# Designing a minibinder against an anti-sigma factor antagonist

The starting design is a 71-residue helical minibinder with no reliably predicted position on its target, an anti-sigma factor antagonist from a Paracoccaceae bacterium. All structures and effects described here are computed, with each modelled interface scored rather than measured.

Target sequence: MDINATKEGNILISKPLGRLDGTNSRDFEENLKSQLNDDIQNLIIDLEDLVYISSAGLRAILLLAKTLNSKGQKLVLCSLSDQIMEVFEISGFNKVISIHSDRASAISSMG

Starting binder sequence: SSEKDERKEELKEMLKVLKKNLKKLEAKLDKLKPGKDSEESKELIEDLKDIIELIKEFIEDLEEMLKEMDN

Modelled complex:
């Protein structure tokens, strides 16, 4: 899975492509965890190019959010399509993870 | 108020939302039982079960985080 992660200051910005499901969600989670450290403390996941998310994909995002929260760090999402947003709305997780309309708004939310 | 107090209130609000949504999803699952023969109904039921289990796990994790912050 192409993760397309970049760094802007203390922010890691990940832009997964295609699908986030049971075949790749563990690798996605572990790859992003490996890039977080004392200097990179905040994570934006840009979902602009994501066309599908399964329950396994949703779990990976939530586990990342839990890990960052336990360290006092922040995870936000941005650029969700209507279809992806519906998955988060059905689960209610849109109320526990901050979602922004675009990457610029997500970056601004971090200060 | 301190940043720690604000963080605790955020976690408590998350728990409230998750518990409320869990009850709604469990009620929805109960109304979808029992078996219709369509594959779409079976997939919806399995998805709801997976999401319900995920919410329960997250609630347990958040409750543990809150207990640790009280110490």
């Amino acid at each position: 899975m192409d993760i397309n992660a970049t760094k802007e200051g203390n922010i890691l910005i990940s832009k997964p492509l295609g699908r986030l499901d049971g075949t790749n969600s563990r690798d996605f989670e572990e790859n992003l965890k490996s890039q977080l450290n004392d200097d990179i403390q905040n994570l934006i996941i840009d979902l602009e190019d994501l066309v599908y998310i399964s329950s396994a994909g949703l779990r990976a995002i939530l586990l990342l959010a839990k890990t960052l929260n336990s360290k006092g760090q922040k995870l936000v999402l941005c650029s969700l399509s209507d279809q992806i947003m519906e998955v988060f709305e059905i689960s209610g997780f849109n109320k526990v993870i901050s979602i922004h309309s675009d990457r610029a708004s997500a970056i601004s939310s971090m200060g | 108020s301190s940043e720690k107090d604000e963080r605790k209130e955020e976690l408590k609000e998350m728990l409230k939302v998750l518990k409320k949504n869990l009850k709604k999803l469990e009620a929805k699952l109960d109304k979808l039982k029992p078996g219709k023969d369509s594959e779409e109904s079976k997939e919806l039921i399995e998805d709801l079960k997976d999401i319900i289990e995920l919410i329960k796990e997250f609630i347990e994790d958040l409750e543990e985080m809150l207990k640790e912050m009280d110490n």

Each candidate is compared with the parent, the best design so far. Mutations are always in the binder.

## Candidate 1

Problem: What does V17A, in helix 1, do to the starting design?

Solution: Predicted affinity is essentially unchanged. Neither version settles on the target, so trimming this valine says little about its role. The parent stays.

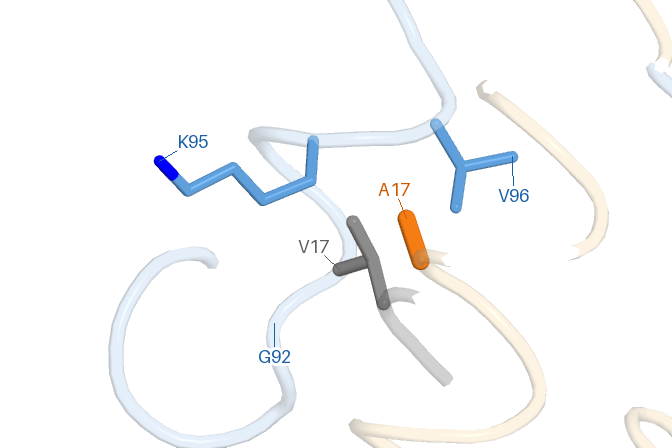
V17A near target G92, K95 and V96, with the old side chain gray, the new one orange and target residues blue. Dashes in these pictures mark polar contacts in a single prediction; the text follows the consensus of the predictions, so the two can differ.

## Candidate 2

Problem: How does M14Q, in helix 1, fare?

Solution: It is expected to enhance affinity greatly. The binder now takes a defined position, with Q14 hydrogen-bonding to the backbone of target K95 and resting against V96. Unlike methionine, glutamine offers a hydrogen-bond donor, which may help locate the helix. This becomes the parent.

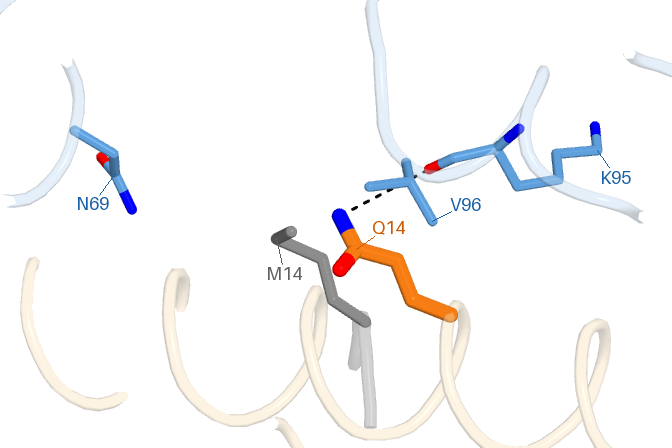
M14Q with target N69, K95 and V96.

## Candidate 3

Problem: What follows from L54T, in helix 2?

Solution: A large reduction in affinity is expected. In the parent, L54 nestles among target L58, R59, L62 and F93; with threonine, the binder has no dependable placement. The shorter, more polar side chain probably cannot fill this largely hydrophobic site.

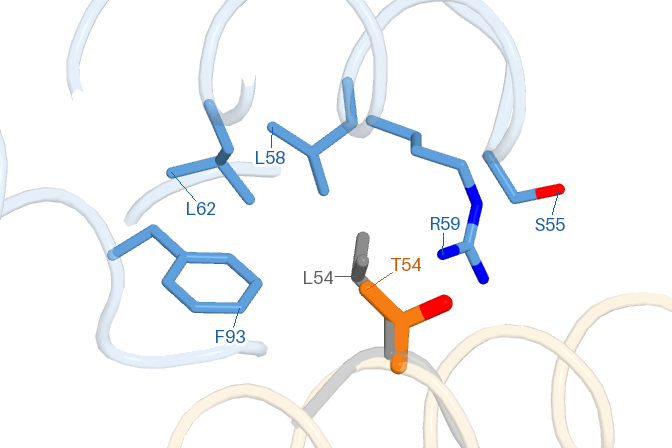
L54T overlaid on the earlier pose, with target S55, L58, R59, L62 and F93.

## Candidate 4

Problem: What is the effect of Q14E+N21H, both in helix 1?

Solution: The pair is expected to reduce affinity sharply. The parent's Q14 bonds to the backbone of target K95, while its N21 bonds to the backbone of E89 and I90 and touches S91 and G92. The candidate has no settled binding mode, and this comparison cannot divide the blame.

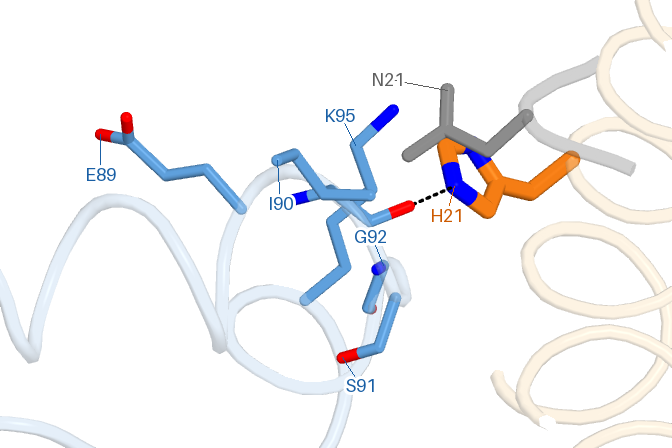
N21H with target E89, I90, S91, G92 and K95.

## Candidate 5

Problem: What about Q14E alone?

Solution: Again, expected affinity falls steeply. The defined placement disappears, along with the contacts to target K95 and V96. Glutamate matches glutamine's shape but is charged and cannot donate a hydrogen bond. It is enough to account for the previous result, leaving the effect of N21H unknown.

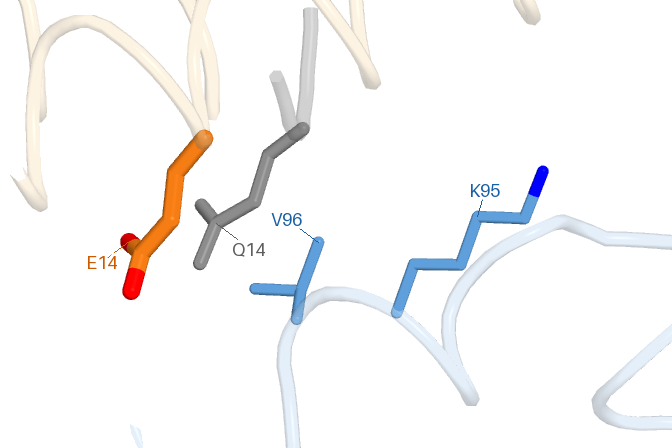
Q14E with target K95 and V96.

## Candidate 6

Problem: How does D50L, in helix 2, compare with the parent?

Solution: Affinity is expected to be greatly reduced. D50 hydrogen-bonds to target S55, which leucine's side chain cannot do, and the model no longer places the binder with confidence. This position may suit a polar residue.

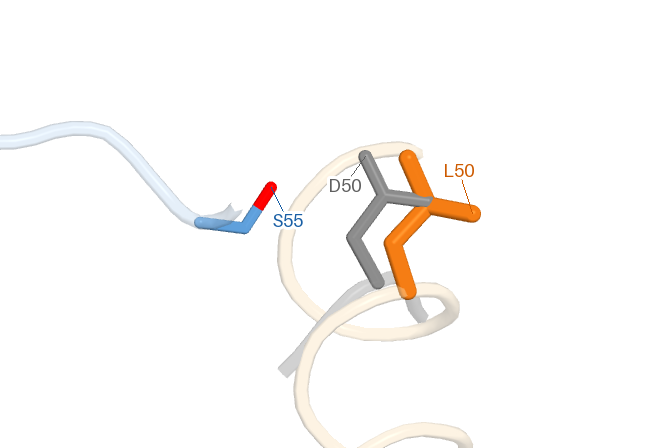
D50L overlaid on the earlier pose, with target S55.

## Candidate 7

Problem: What does N21A, in helix 1, do?

Solution: This mutation is expected to enhance affinity. Alanine gives up the hydrogen bonds to the backbone of target E89 and I90 and simply rests on S91. Meanwhile, binder D47 gains hydrogen bonds to target S55, and binder I51 settles against that serine. A small, helix-friendly residue may let both helices seat better. This is the new parent.

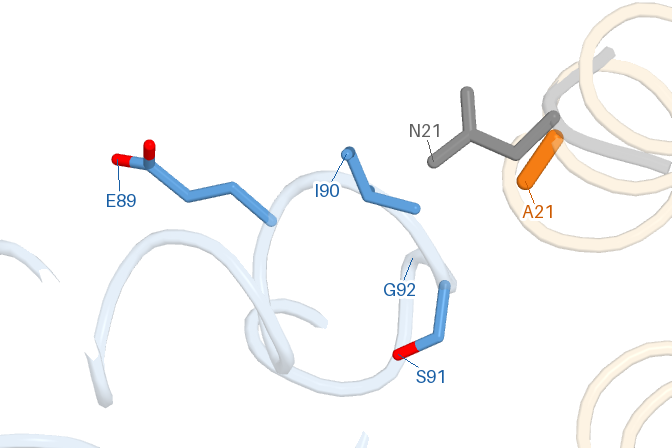
N21A with target E89, I90, S91 and G92.

## Candidate 8

Problem: How does L18E+K28Y, in helix 1, fare?

Solution: A large drop in affinity is predicted. L18 covers target G92, F93 and V96, whereas K28 has no consistent partner; the candidate cannot be placed reliably. Putting a charge on that nonpolar surface is the likelier cause, though neither mutation is tested alone.

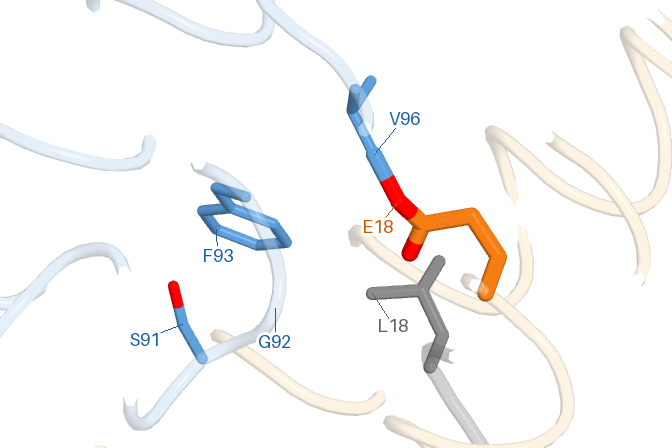
L18E with target S91, G92, F93 and V96.

## Candidate 9

Problem: What happens with L25K+F58I, one mutation in each helix?

Solution: Together they are expected to reduce affinity severely. In the parent, L25 lies against target I90, and F58 against L62 and F93. The candidate has no clear binding mode. Lysine's charge, isoleucine's shorter, branched shape, or both could spoil this hydrophobic packing.

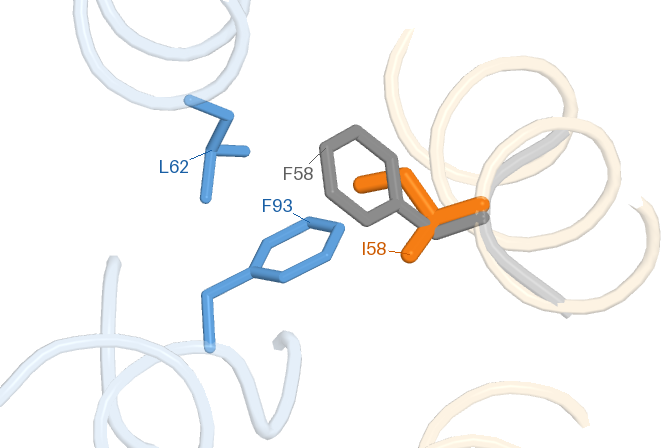
F58I overlaid on the earlier pose, with target L62 and F93.

## Candidate 10

Problem: What is the effect of D61M, in helix 2?

Solution: Expected affinity holds about steady. A salt bridge with target K66 gives way to methionine packing against the same lysine. Binder L25 also loses contact with target I90, and binder D47 its bonds to S55. The salt bridge appears replaceable, but the parent stays.

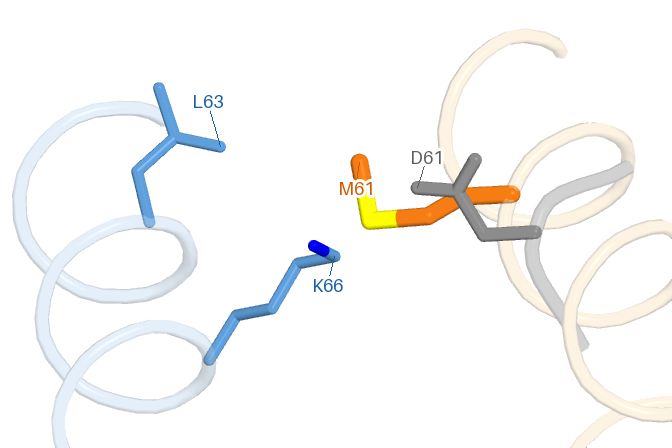
D61M with target L63 and K66.

## Candidate 11

Problem: How does Q14Y compare with the parent?

Solution: Tyrosine is expected to reduce affinity markedly. The parent's Q14 now only packs against target V96. Y14 reaches N69 and bonds to the V96 backbone, but the binder shifts: its V17 leaves target G92 and K95, its L18 leaves G92, and its K24 approaches the like-charged K95. Binder R7 and L54 gain contacts with target N69 and L63, respectively, yet these apparently cannot repay the displacement.

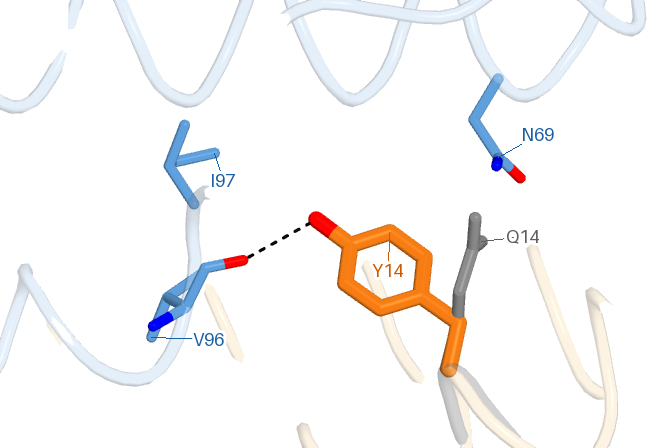
Q14Y with target N69, V96 and I97, the old binder overlaid on the new pose.

## Candidate 12

Problem: What does Q14E do now that the parent carries N21A?

Solution: The expected reduction in affinity is again large. This time the binder stays in place, and E14 touches target V96 just as Q14 does. Binder D47 loses its bonds to target S55, but so it does in candidate 10, without penalty. The contacts therefore leave the drop unexplained; partly burying a charge may be costly.

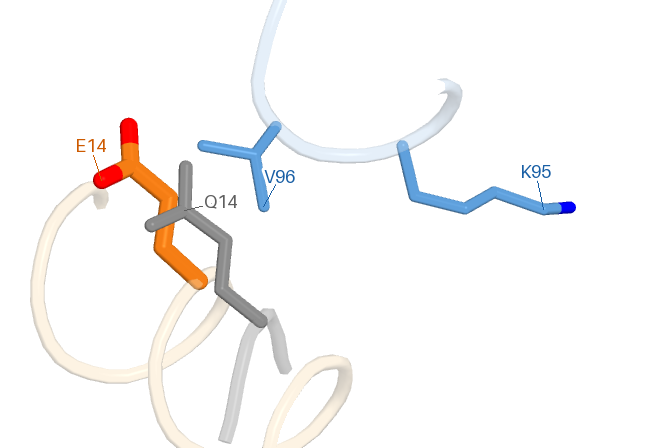
Q14E with target K95 and V96.

## Candidate 13

Problem: What follows from F58L, in helix 2?

Solution: Little change in affinity is expected. Leucine keeps contact with target F93 and trades L62 for V96, while binder V17 loses touch with G92. Hydrophobic packing here does not seem to require an aromatic ring. The parent is retained.

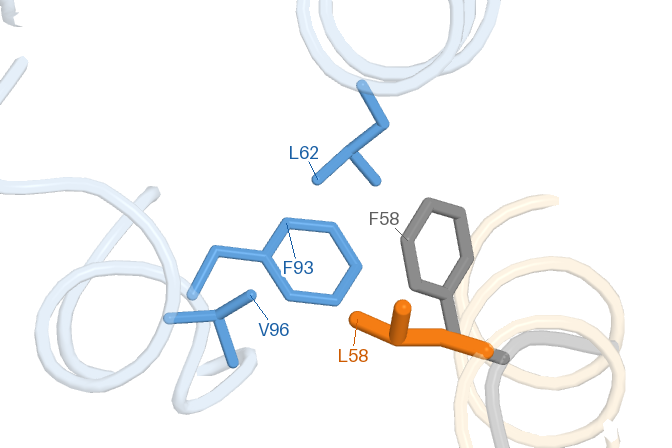
F58L with target L62, F93 and V96.

## Candidate 14

Problem: How does L54Y fare?

Solution: It is expected to reduce affinity drastically. Leucine's fit among target L58, R59, L62 and F93 is lost, and no convincing placement remains. With threonine also disfavored, the site seems to need a nonpolar side chain of about leucine's size.

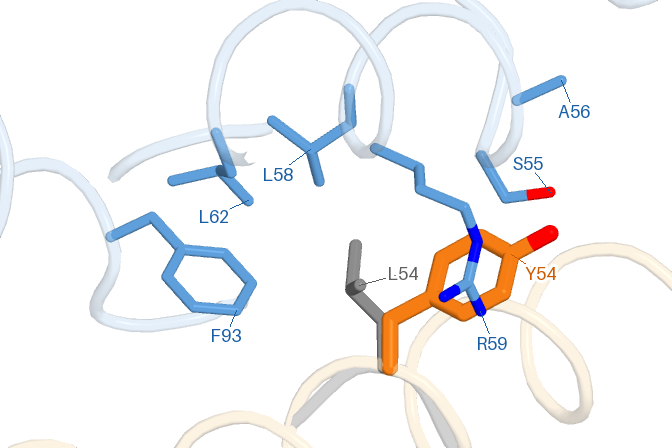
L54Y overlaid on the earlier pose, with target S55, A56, L58, R59, L62 and F93.

## Candidate 15

Problem: What does L25Y, in helix 1, do?

Solution: Predicted affinity falls a long way. L25 rests on target I90, but with tyrosine the binder's position becomes uncertain. The larger, hydroxyl-bearing ring may fit poorly where a compact aliphatic side chain sits well.

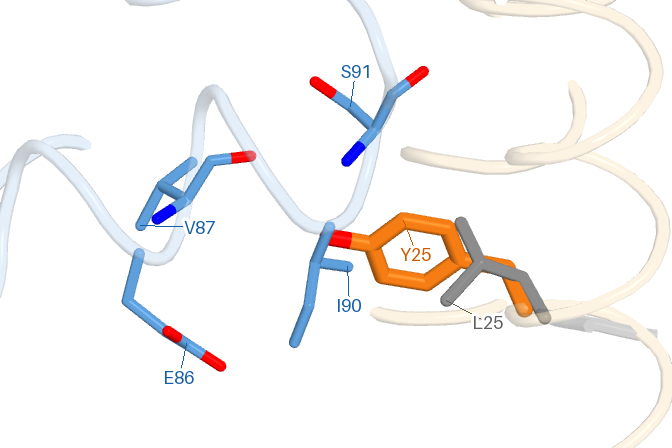
L25Y overlaid on the earlier pose, with target E86, V87, I90 and S91.

## Candidate 16

Problem: What is the effect of D47Y+I55V, both in helix 2?

Solution: The pair is expected to enhance affinity substantially. Where D47 bonds to target S55, Y47 packs against Y52 and hydrogen-bonds to the I53 backbone. Binder V55 keeps isoleucine's contacts with target S91 and F93, and binder L54 now also touches S55.

The D50 bond to target S55 and the D61 bridge to target K66 both disappear, so neither seems essential. Tyrosine's hold on the target loop is a plausible source of the gain, but the mutations are not separated. Both pass into the new parent.

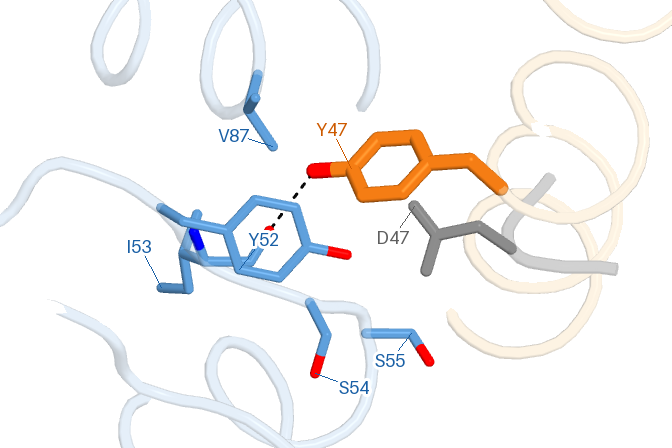
D47Y with target Y52, I53, S54, S55 and V87.

## Candidate 17

Problem: How does E57N+F58L, in helix 2, compare?

Solution: This pair is expected to reduce affinity. The E57 salt bridge to target R59 vanishes, and asparagine finds no lasting partner. Binder position 58 again trades target L62 for V96. Binder Y47 moves from target Y52 to S54, while binder D50 regains S55. Since F58L is neutral in an earlier parent, the lost salt bridge is the likelier cause, though E57N is not tested alone.

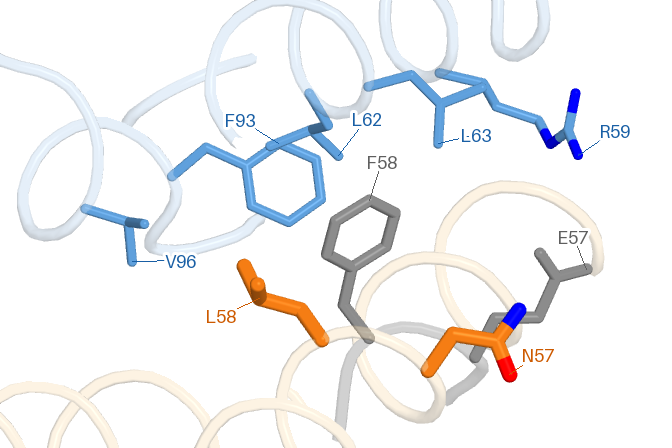
E57N+F58L with target R59, L62, L63, F93 and V96.

## The resulting design

Candidate 16 is the best overall, carrying M14Q+N21A+D47Y+I55V. Its interface is confidently modelled, and its expected affinity is far above that of the start.

Final binder sequence: SSEKDERKEELKEQLKVLKKALKKLEAKLDKLKPGKDSEESKELIEYLKDIIELVKEFIEDLEEMLKEMDN

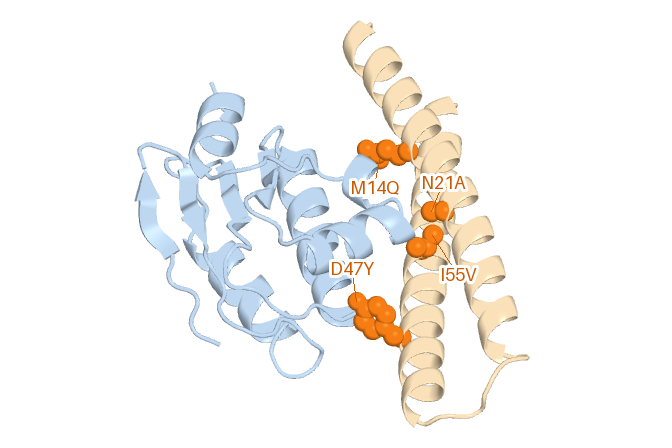
The final complex, with the target pale blue, the binder pale orange and side chains that differ from the start as orange spheres.

## What this target wants

The predictions favor a hydrophobic core around target F93, built from binder L18, L54, V55 and F58. Position 54 prefers leucine to both threonine and tyrosine, whereas position 58 can accept leucine.

Along helix 1, they favor neutral glutamine at 14 against target V96, small alanine at 21 against S91, and leucine at 25 against I90, with V17 resting on G92 and K95. Along helix 2, they favor Y47, tested together with V55, on the target's Y52–I53 loop, and probably an acidic residue at 57 facing R59. Binder I51 adds packing against target S55.

The models argue against glutamate or tyrosine at 14, tyrosine at 25, leucine at 50 and, less certainly, charges at 18 or 25. Individual polar contacts can often be traded away, while mutations that unseat the binder are consistently predicted to cost affinity.